Biochemist: The target is a polyketide cyclase/dehydrase from Amycolatopsis.

Target sequence: MAKIQRISVHGHTSASPDTVYALLVDREHWPDWSPMGSFRLLDKGDANGLGALGVFSTNGVNSCEEVIALEPGKRFGYSLKKGLPVRDYRAYVDLTPERDGTAIHWHSTFTAKIPGTGWFHRRFLGHFIGRMVESLVARASRGAP

Starting minibinder: DDFFDLDDLDDFSLEFFNSDFMIEDLKPYIKIYSKAKGIDINPDELTKKQVIKLFFRFLREVN

Predicted starting complex, target first:
């Protein structure tokens, strides 16, 4: 029925996987280094933060996002509950140690809610996630001791 | 811009559609989305800024 849209963006930083992971789990401060707007925590989730619900607000657009994966130094994952006309949006940021830093793989899948709009959301979100990875790399590089 | 006077576009949104993402992709999206909502909009009659503002208005309405 609905075509699965896929996004895959890669980056590299000289920072360690633990440094990058620490930036990702700290969603309250994403607006400090990324194009994401203000953040508000709605539910803290479990003791480690799994299942935490938060809202990013940019230009009055509220995206409600749930933490679905927390693997220290390896993977951060989230799902979108509200905020875009898409269904079943899930994203993962995979971190792989390299000789001189960390390879970053930010990837997601979703389907379009409105027929004929999937190509647009894939392009829009692909470019936006490109900017997110770019910003993460820049911020992680500044945080290296 | 009274219909869109709730908020001005931020610099990131303007830059994104000027340098990262082509405005001409947004026009067919606006036409499809507005039709699905029962609104008859011809994006070719709108300025670039109006098209971008309308996009964000649609996103706000999804919330």
């Amino acid at each position: 029925m609905a075509k699965i849209q896929r996004i895959s963006v890669h980056g590299h930083t000289s920072a360690s996987p633990d440094t990058v992971y620490a930036l990702l789990v700290d969603r309250e401060h994403w607006p400090d280094w990324s194009p994401m707007g203000s953040f508000r925590l709605l539910d803290k989730g479990d003791a480690n933060g799994l299942g935490a619900l938060g809202v990013f607000s940019t230009n009055g657009v509220n995206s409600c996002e749930e933490v679905i994966a927390l693997e220290p130094g390896k993977r951060f994952g989230y799902s979108l509950k509200k905020g875009l006309p898409v269904r079943d949006y899930r994203a993962y940021v995979d971190l792989t140690p390299e000789r001189d830093g960390t390879a970053i793989h930010w990837h997601s899948t979703f389907t379009a809610k409105i027929p004929g709009t999937g190509w647009f959301h894939r392009r829009f979100l692909g470019h936006f996630i490109g900017r997110m990875v770019e910003s993460l790399v820049a911020r992680a590089s500044r945080g290296a001791p | 811009d009274d219909f869109f006077d709730l908020d001005d576009l931020d610099d990131f949104s303007l830059e994104f559609f000027n340098s990262d993402f082509m405005i001409e992709d947004l026009k067919p999206y606006i036409k499809i989305y507005s039709k699905a909502k029962g609104i008859d909009i011809n994006p070719d009659e709108l300025t670039k800024k109006q098209v971008i503002k309308l996009f964000f208005r649609f996103l706000r309405e999804v919330n």

All structures and outcomes here are computed predictions, untested by experiment.

The first trial makes p.Phe21Ser and p.Val62Tyr in the binder. Phe21, in a loop, touches target Arg123 and His127; Val62, in helix 3, touches target Leu84 and Pro85. Which binds more strongly, the variant or the starting design?

Structural biologist: The variant is predicted to be far stronger and becomes the baseline. Ser21 makes no lasting contact, while Tyr62 keeps valine's partners and hydrogen-bonds to target Lys113. The larger ring may cover this hydrophobic patch better, though either mutation could be responsible.

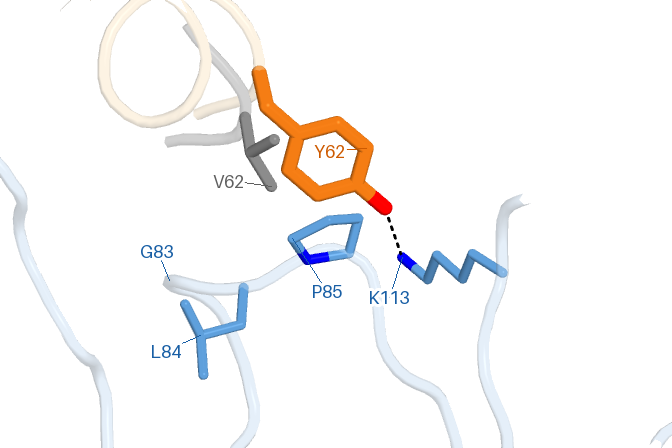
The binder's p.Val62Tyr mutation, old side chain gray and new orange, with target Gly83, Leu84, Pro85 and Lys113 in blue. Here and below, any dashes link polar atoms that lie close in one sampled model; the text follows the consensus of the predictions, so the two can differ.

Biochemist: Binder loop residue Asp7 has no stable partner, and Tyr33 in helix 2 rests against target Ile114. If we introduce p.Asp7Pro and p.Tyr33Leu, should we expect improvement?

Structural biologist: Yes, improvement is expected, and both mutations join the baseline. Pro7 has no stable partner either, and Leu33 only grazes Ile114. Elsewhere, binder Asp10 and Ser19 gain hydrogen bonds to target Asn59 and His127, respectively, and binder Tyr62 reaches Ile114. Proline may steady the loop, while leucine may leave room for Tyr62.

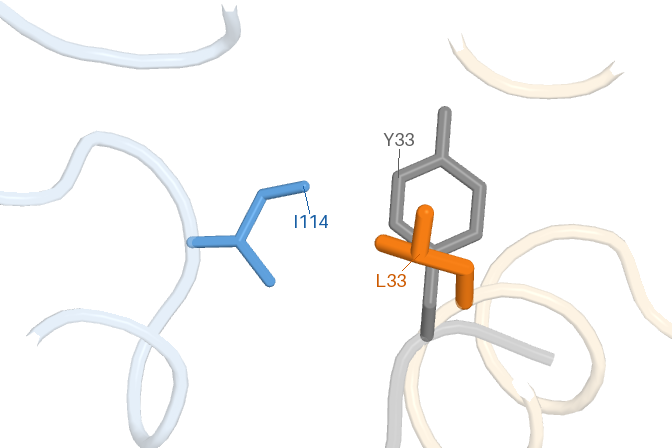
The p.Tyr33Leu mutation beside target Ile114.

Biochemist: In binder helix 2, Leu26 contacts target Phe120, and Leu33 grazes target Ile114. Do p.Leu26Tyr and p.Leu33Phe help or hurt?

Structural biologist: They hurt predicted binding greatly, so the baseline stands. Tyr26 reaches target Phe120 and Phe124, and Phe33 meets Ile114, but binder Asp10 loses its hydrogen bonds to target Asn59. The bulkier rings may shift the binder at the expense of distant contacts.

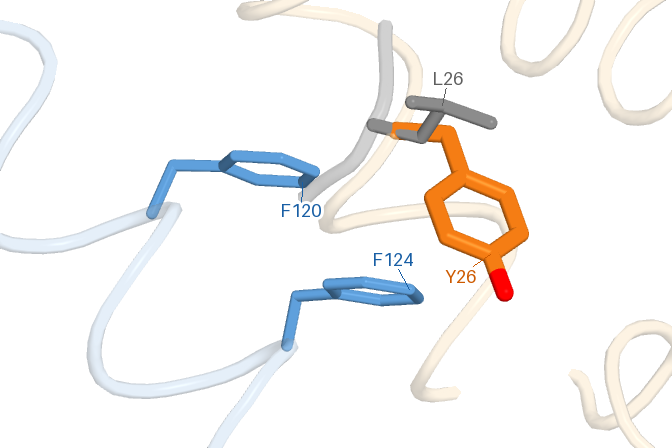
The p.Leu26Tyr mutation with target Phe120 and Phe124.

Biochemist: In the binder's opening loop, Asp8 brushes target Asn59, and Asp10 hydrogen-bonds to it through backbone and side chain. Do p.Asp8Pro and p.Asp10Ser reduce binding?

Structural biologist: Yes, predicted binding drops sharply, and neither is kept. Pro8 and Ser10 preserve those contacts, so the local interactions don't explain it. Farther away, losses include binder Phe16's contact with target Arg131.

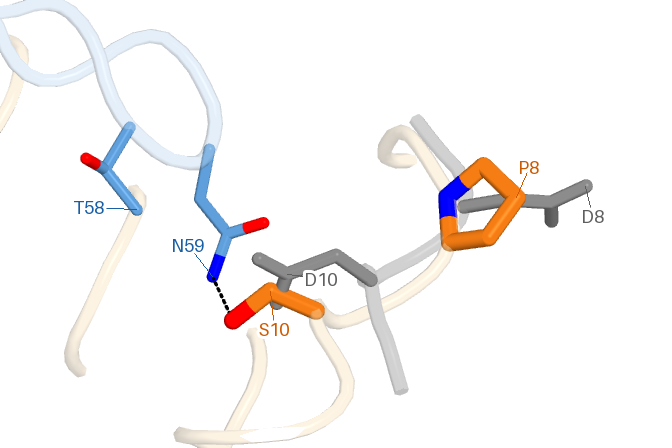
The p.Asp10Ser and p.Asp8Pro mutations near target Thr58 and Asn59.

Biochemist: Binder loop residue Leu9 skims target Asn59, while Leu26 lies against target Phe120. Following p.Leu9Pro and p.Leu26Ala, how does the binder compare with the baseline?

Structural biologist: It is modelled to bind far worse, and the baseline stays. Pro9 has no persistent contact, Ala26 still meets Phe120, and binder Asp10 loses its bonds to Asn59. Proline may distort the loop, and alanine probably buries less of the target's ring.

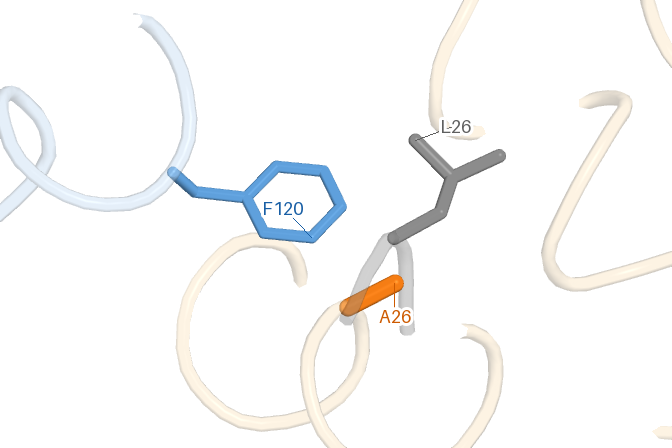
The p.Leu26Ala mutation beside target Phe120.

Biochemist: In binder helix 2, Pro28 sits against target Trp119, and Ala36 has no regular partner. Relative to the baseline, would p.Pro28Glu and p.Ala36Glu raise or lower binding?

Structural biologist: Neither; predicted binding is about the same, so the baseline is retained. Glu28 still touches Trp119, and Glu36 reaches target Ile114. These sites may be exposed enough to keep the charges in water. Binder Ser19 loses its bond to target His127, suggesting that bond is dispensable.

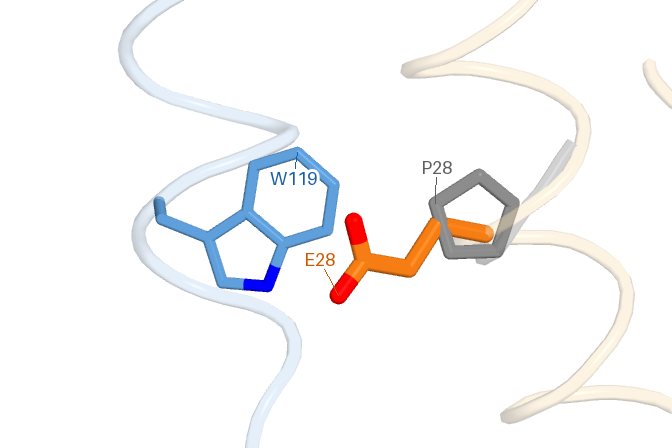
The p.Pro28Glu mutation beside target Trp119.

Biochemist: Phe16 in binder helix 1 contacts target Phe124, His127, Phe128 and Arg131. Phe55 in helix 3 contacts target Phe120 and Phe124. How does p.Phe16Asn with p.Phe55Met rank against the baseline?

Structural biologist: The baseline is predicted to bind far more strongly and stays. Asn16 only hydrogen-bonds to Arg131, and Met55 keeps just Phe120. Both let go of Phe124, so lost hydrophobic packing on the target helix is a likely cause.

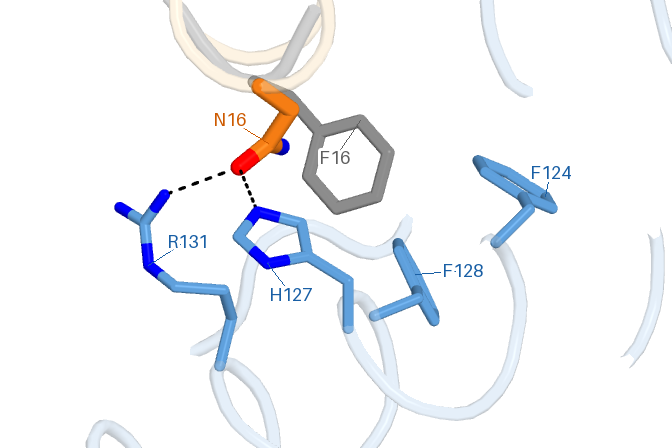
The p.Phe16Asn mutation with target Phe124, His127, Phe128 and Arg131.

Biochemist: Glu15 in binder helix 1 forms a salt bridge with target Arg131; Phe56 in helix 3 covers target Asn59 and Val61. Should we expect p.Glu15Gln and p.Phe56Thr to improve the binder?

Structural biologist: No, expect a large decline; both are dropped. Neutral Gln15 loses the bridge, and Thr56 hardly reaches either partner. Lost charge pairing and a shorter side chain could each contribute.

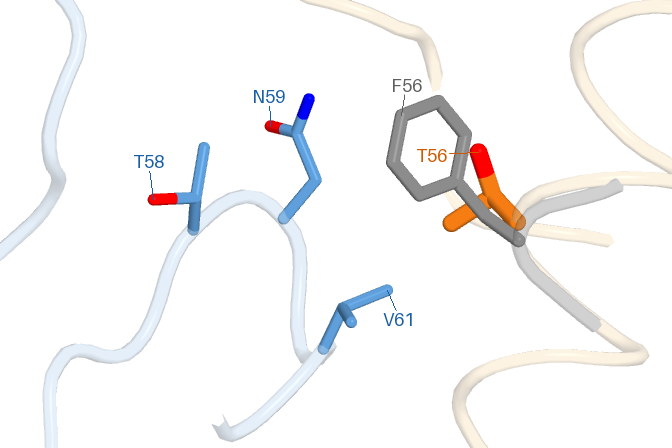
The p.Phe56Thr mutation with target Thr58, Asn59 and Val61.

Biochemist: Binder Leu9 skims target Asn59, and Phe16 nestles against the target helix around Phe128. Do p.Leu9Phe and p.Phe16Ser help or hurt?

Structural biologist: They hurt badly in the prediction, leaving the baseline unchanged. Phe9 still only skims Asn59, while Ser16 makes faint contact with target Phe124, His127 and Arg131. A ring added to the loop apparently cannot replace one removed from the hydrophobic interface.

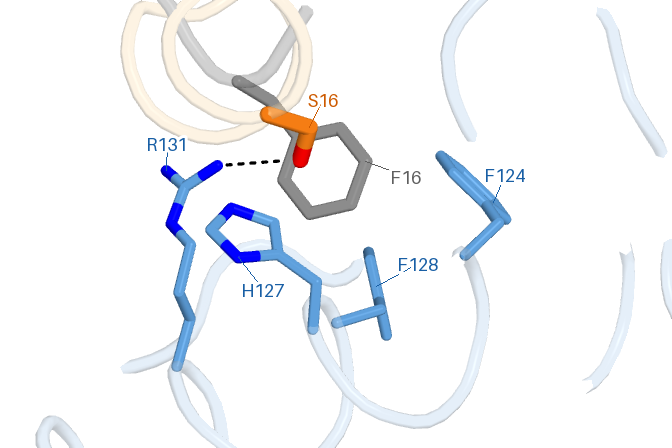
The p.Phe16Ser mutation with target Phe124, His127, Phe128 and Arg131.

Biochemist: Met22 in binder helix 2 touches target Arg123, Phe124 and His127, and Phe56 covers target Asn59 and Val61. Do p.Met22Val and p.Phe56Leu reduce binding?

Structural biologist: Yes, a large reduction is predicted, so neither is kept. The variant cannot be placed reliably on the target, leaving its contacts unknown. Short, branched valine may lack methionine's reach and suit the helix less, but that is conjecture.

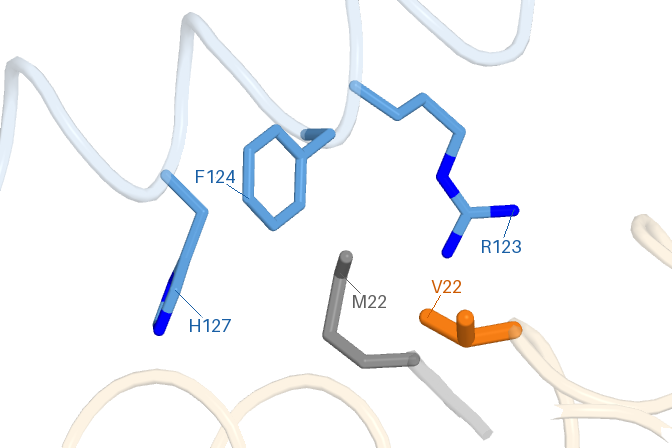
The p.Met22Val mutation with target Arg123, Phe124 and His127.

Biochemist: Asp25 in binder helix 2 touches target Trp119 and Phe120 and forms a salt bridge with Arg123. Binder Tyr62 contacts target Pro85 and Ile114. Following p.Asp25Glu and p.Tyr62Leu, how does binding compare?

Structural biologist: It is computed to be much worse, so the baseline holds. Glu25 keeps Trp119 and the bridge but loses Phe120. Leu62 only brushes target Pro85, Lys113 and Ile114. The longer acid may fit less snugly, and leucine may lack tyrosine's reach.

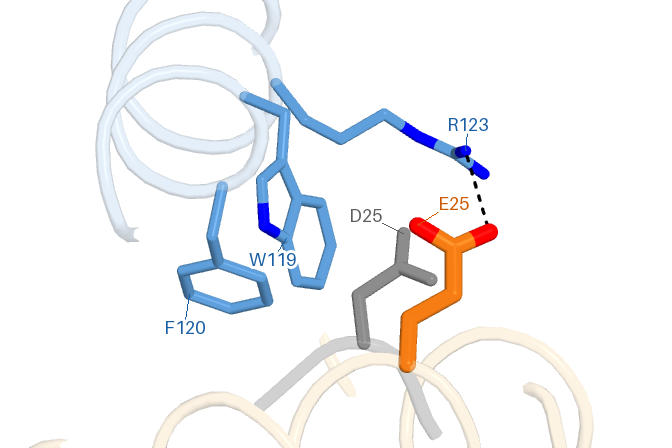
The p.Asp25Glu mutation with target Trp119, Phe120 and Arg123.

Biochemist: Binder Phe16 spans the target helix from Phe124 to Arg131, and Tyr62 meets target Pro85 and Ile114. Would p.Phe16Ile and p.Tyr62His raise or lower binding relative to the baseline?

Structural biologist: They are expected to lower it greatly and are discarded. Ile16 retains only target Phe124 and His127; His62 touches target Leu84 and Pro85 but misses Ile114. Both replacements may be too small to span their patches.

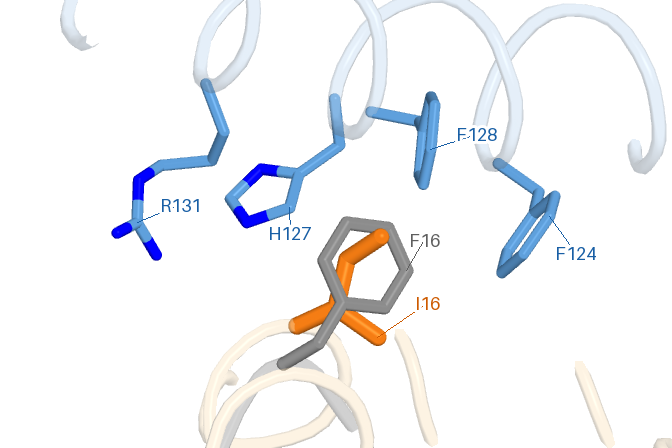
The p.Phe16Ile mutation with target Phe124, His127, Phe128 and Arg131.

Biochemist: Binder Pro28 touches target Trp119, and the terminal Asn63 hydrogen-bonds to the backbone of target Gly83. Which binds more strongly, the baseline or p.Pro28Leu with p.Asn63Thr?

Structural biologist: The baseline, by a wide predicted margin, so it remains. Leu28 keeps Trp119. Thr63 rests against Gly83 without that bond, while its backbone bonds to target Lys113. Binder Phe16 also loses target Phe128 and Arg131, suggesting that the binder sits differently.

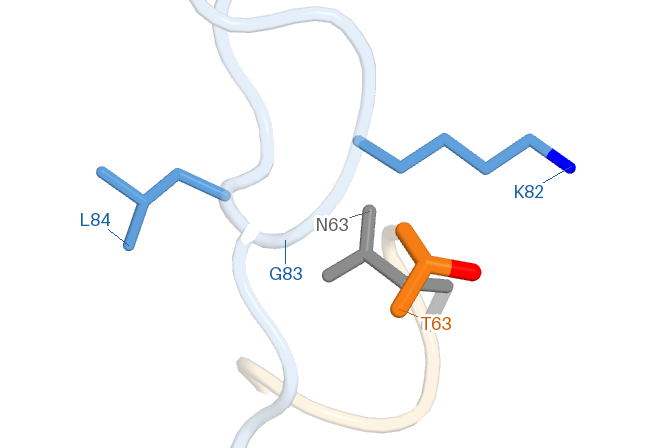
The p.Asn63Thr mutation with target Lys82, Gly83 and Leu84.

Biochemist: In binder helix 1, Ser13 hydrogen-bonds to target Asn59, and Phe16 contacts target Phe124, His127, Phe128 and Arg131. If we introduce p.Ser13Leu and p.Phe16Tyr, should the binder improve?

Structural biologist: No, expect a steep decline; neither carries forward. Leu13 touches target Thr58 and Asn59 without the hydrogen bond, and binder Asp10 loses its bonds there too. Tyr16 keeps only Phe128 and Arg131. Leucine may crowd the polar loop, and tyrosine's hydroxyl may displace its ring.

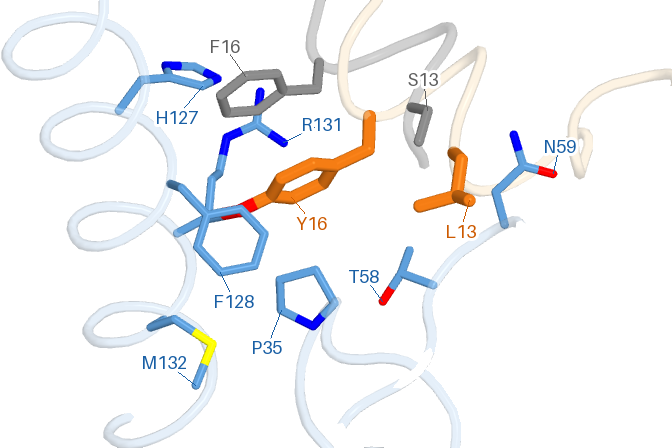
The p.Phe16Tyr and p.Ser13Leu mutations with target residues including Thr58, Asn59, Phe128 and Arg131.

Biochemist: Starting from those same baseline contacts of Ser13 and Phe16, do p.Ser13Tyr and p.Phe16Asp help or hurt?

Structural biologist: They hurt modelled binding severely, and the baseline stands. Tyr13 touches target Asn59 without bonding to it. Asp16 contacts target Phe124, hydrogen-bonds to His127 and forms a salt bridge with Arg131, but loses Phe128. The new polar bonds probably cannot repay removing a ring and partly burying a charge.

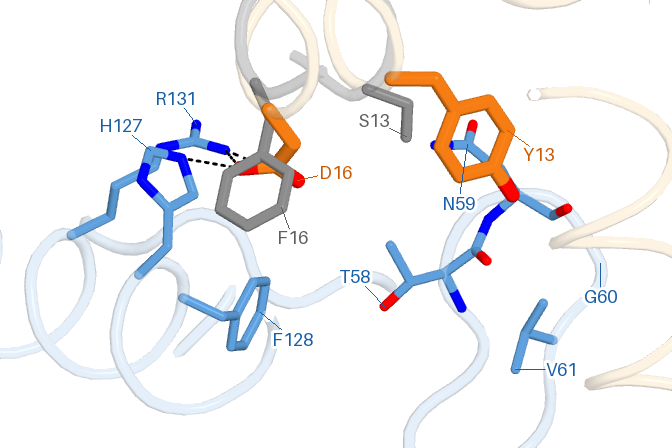
The p.Phe16Asp and p.Ser13Tyr mutations with target residues including Asn59, His127, Phe128 and Arg131.

Biochemist: Binder Glu15 pairs with target Arg131, while Asp25 pairs with target Arg123 and touches Trp119 and Phe120. Do p.Glu15Thr and p.Asp25Gln reduce binding?

Structural biologist: Yes, predicted binding falls far below the baseline, and both are dropped. Thr15 has no lasting contact, and Gln25 keeps only Trp119. Both salt bridges vanish, suggesting that charge pairing with these arginines matters.

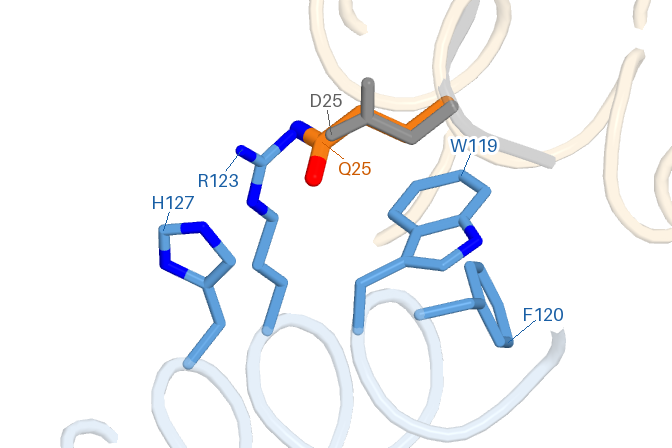
The p.Asp25Gln mutation with target Trp119, Phe120, Arg123 and His127.

Biochemist: Which design is best overall?

Structural biologist: The one from the second trial, carrying p.Asp7Pro, p.Phe21Ser, p.Tyr33Leu and p.Val62Tyr. It is predicted to bind far better than the start, with a confidently modelled interface.

Its sequence: DDFFDLPDLDDFSLEFFNSDSMIEDLKPYIKILSKAKGIDINPDELTKKQVIKLFFRFLREYN

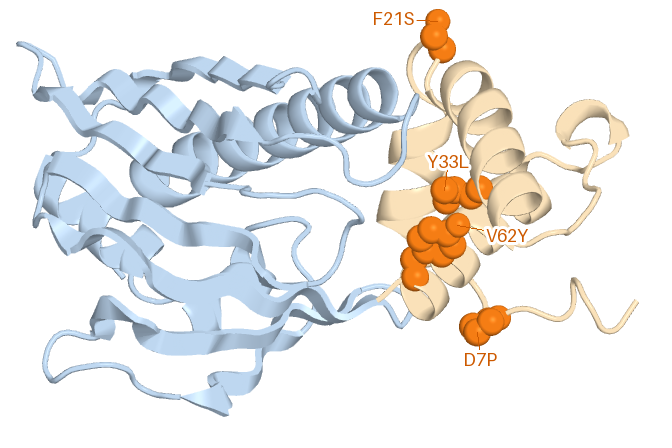
The whole final complex, with the target pale blue, the binder pale orange and side chains that differ from the start as orange spheres.

Biochemist: What does this target want from a binder?

Structural biologist: The predictions favor hydrophobic cover for the target helix bearing Phe120, Phe124 and Phe128. The binder supplies rings at Phe12, Phe16, Phe17, Tyr29 and Phe55, with flexible aliphatic chains at Met22 and Leu26. Alongside, acidic Glu15 and Asp25 pair with target Arg131 and Arg123.

Around target Asn59 and Val61, they favor the binder's small hydrogen-bonding Asp10 and Ser13, plus a ring at Phe56. Near target Pro85 and Ile114, they favor binder Tyr62 with Leu33. Binder positions 28 and 36 appear to tolerate glutamate.

They argue against replacing binder Phe16, resizing Leu26, enlarging Ser13, shrinking Phe56 or Tyr62, or neutralizing the bridging acids, even when new contacts appear. Because the mutations come in pairs, each single-position preference remains an inference.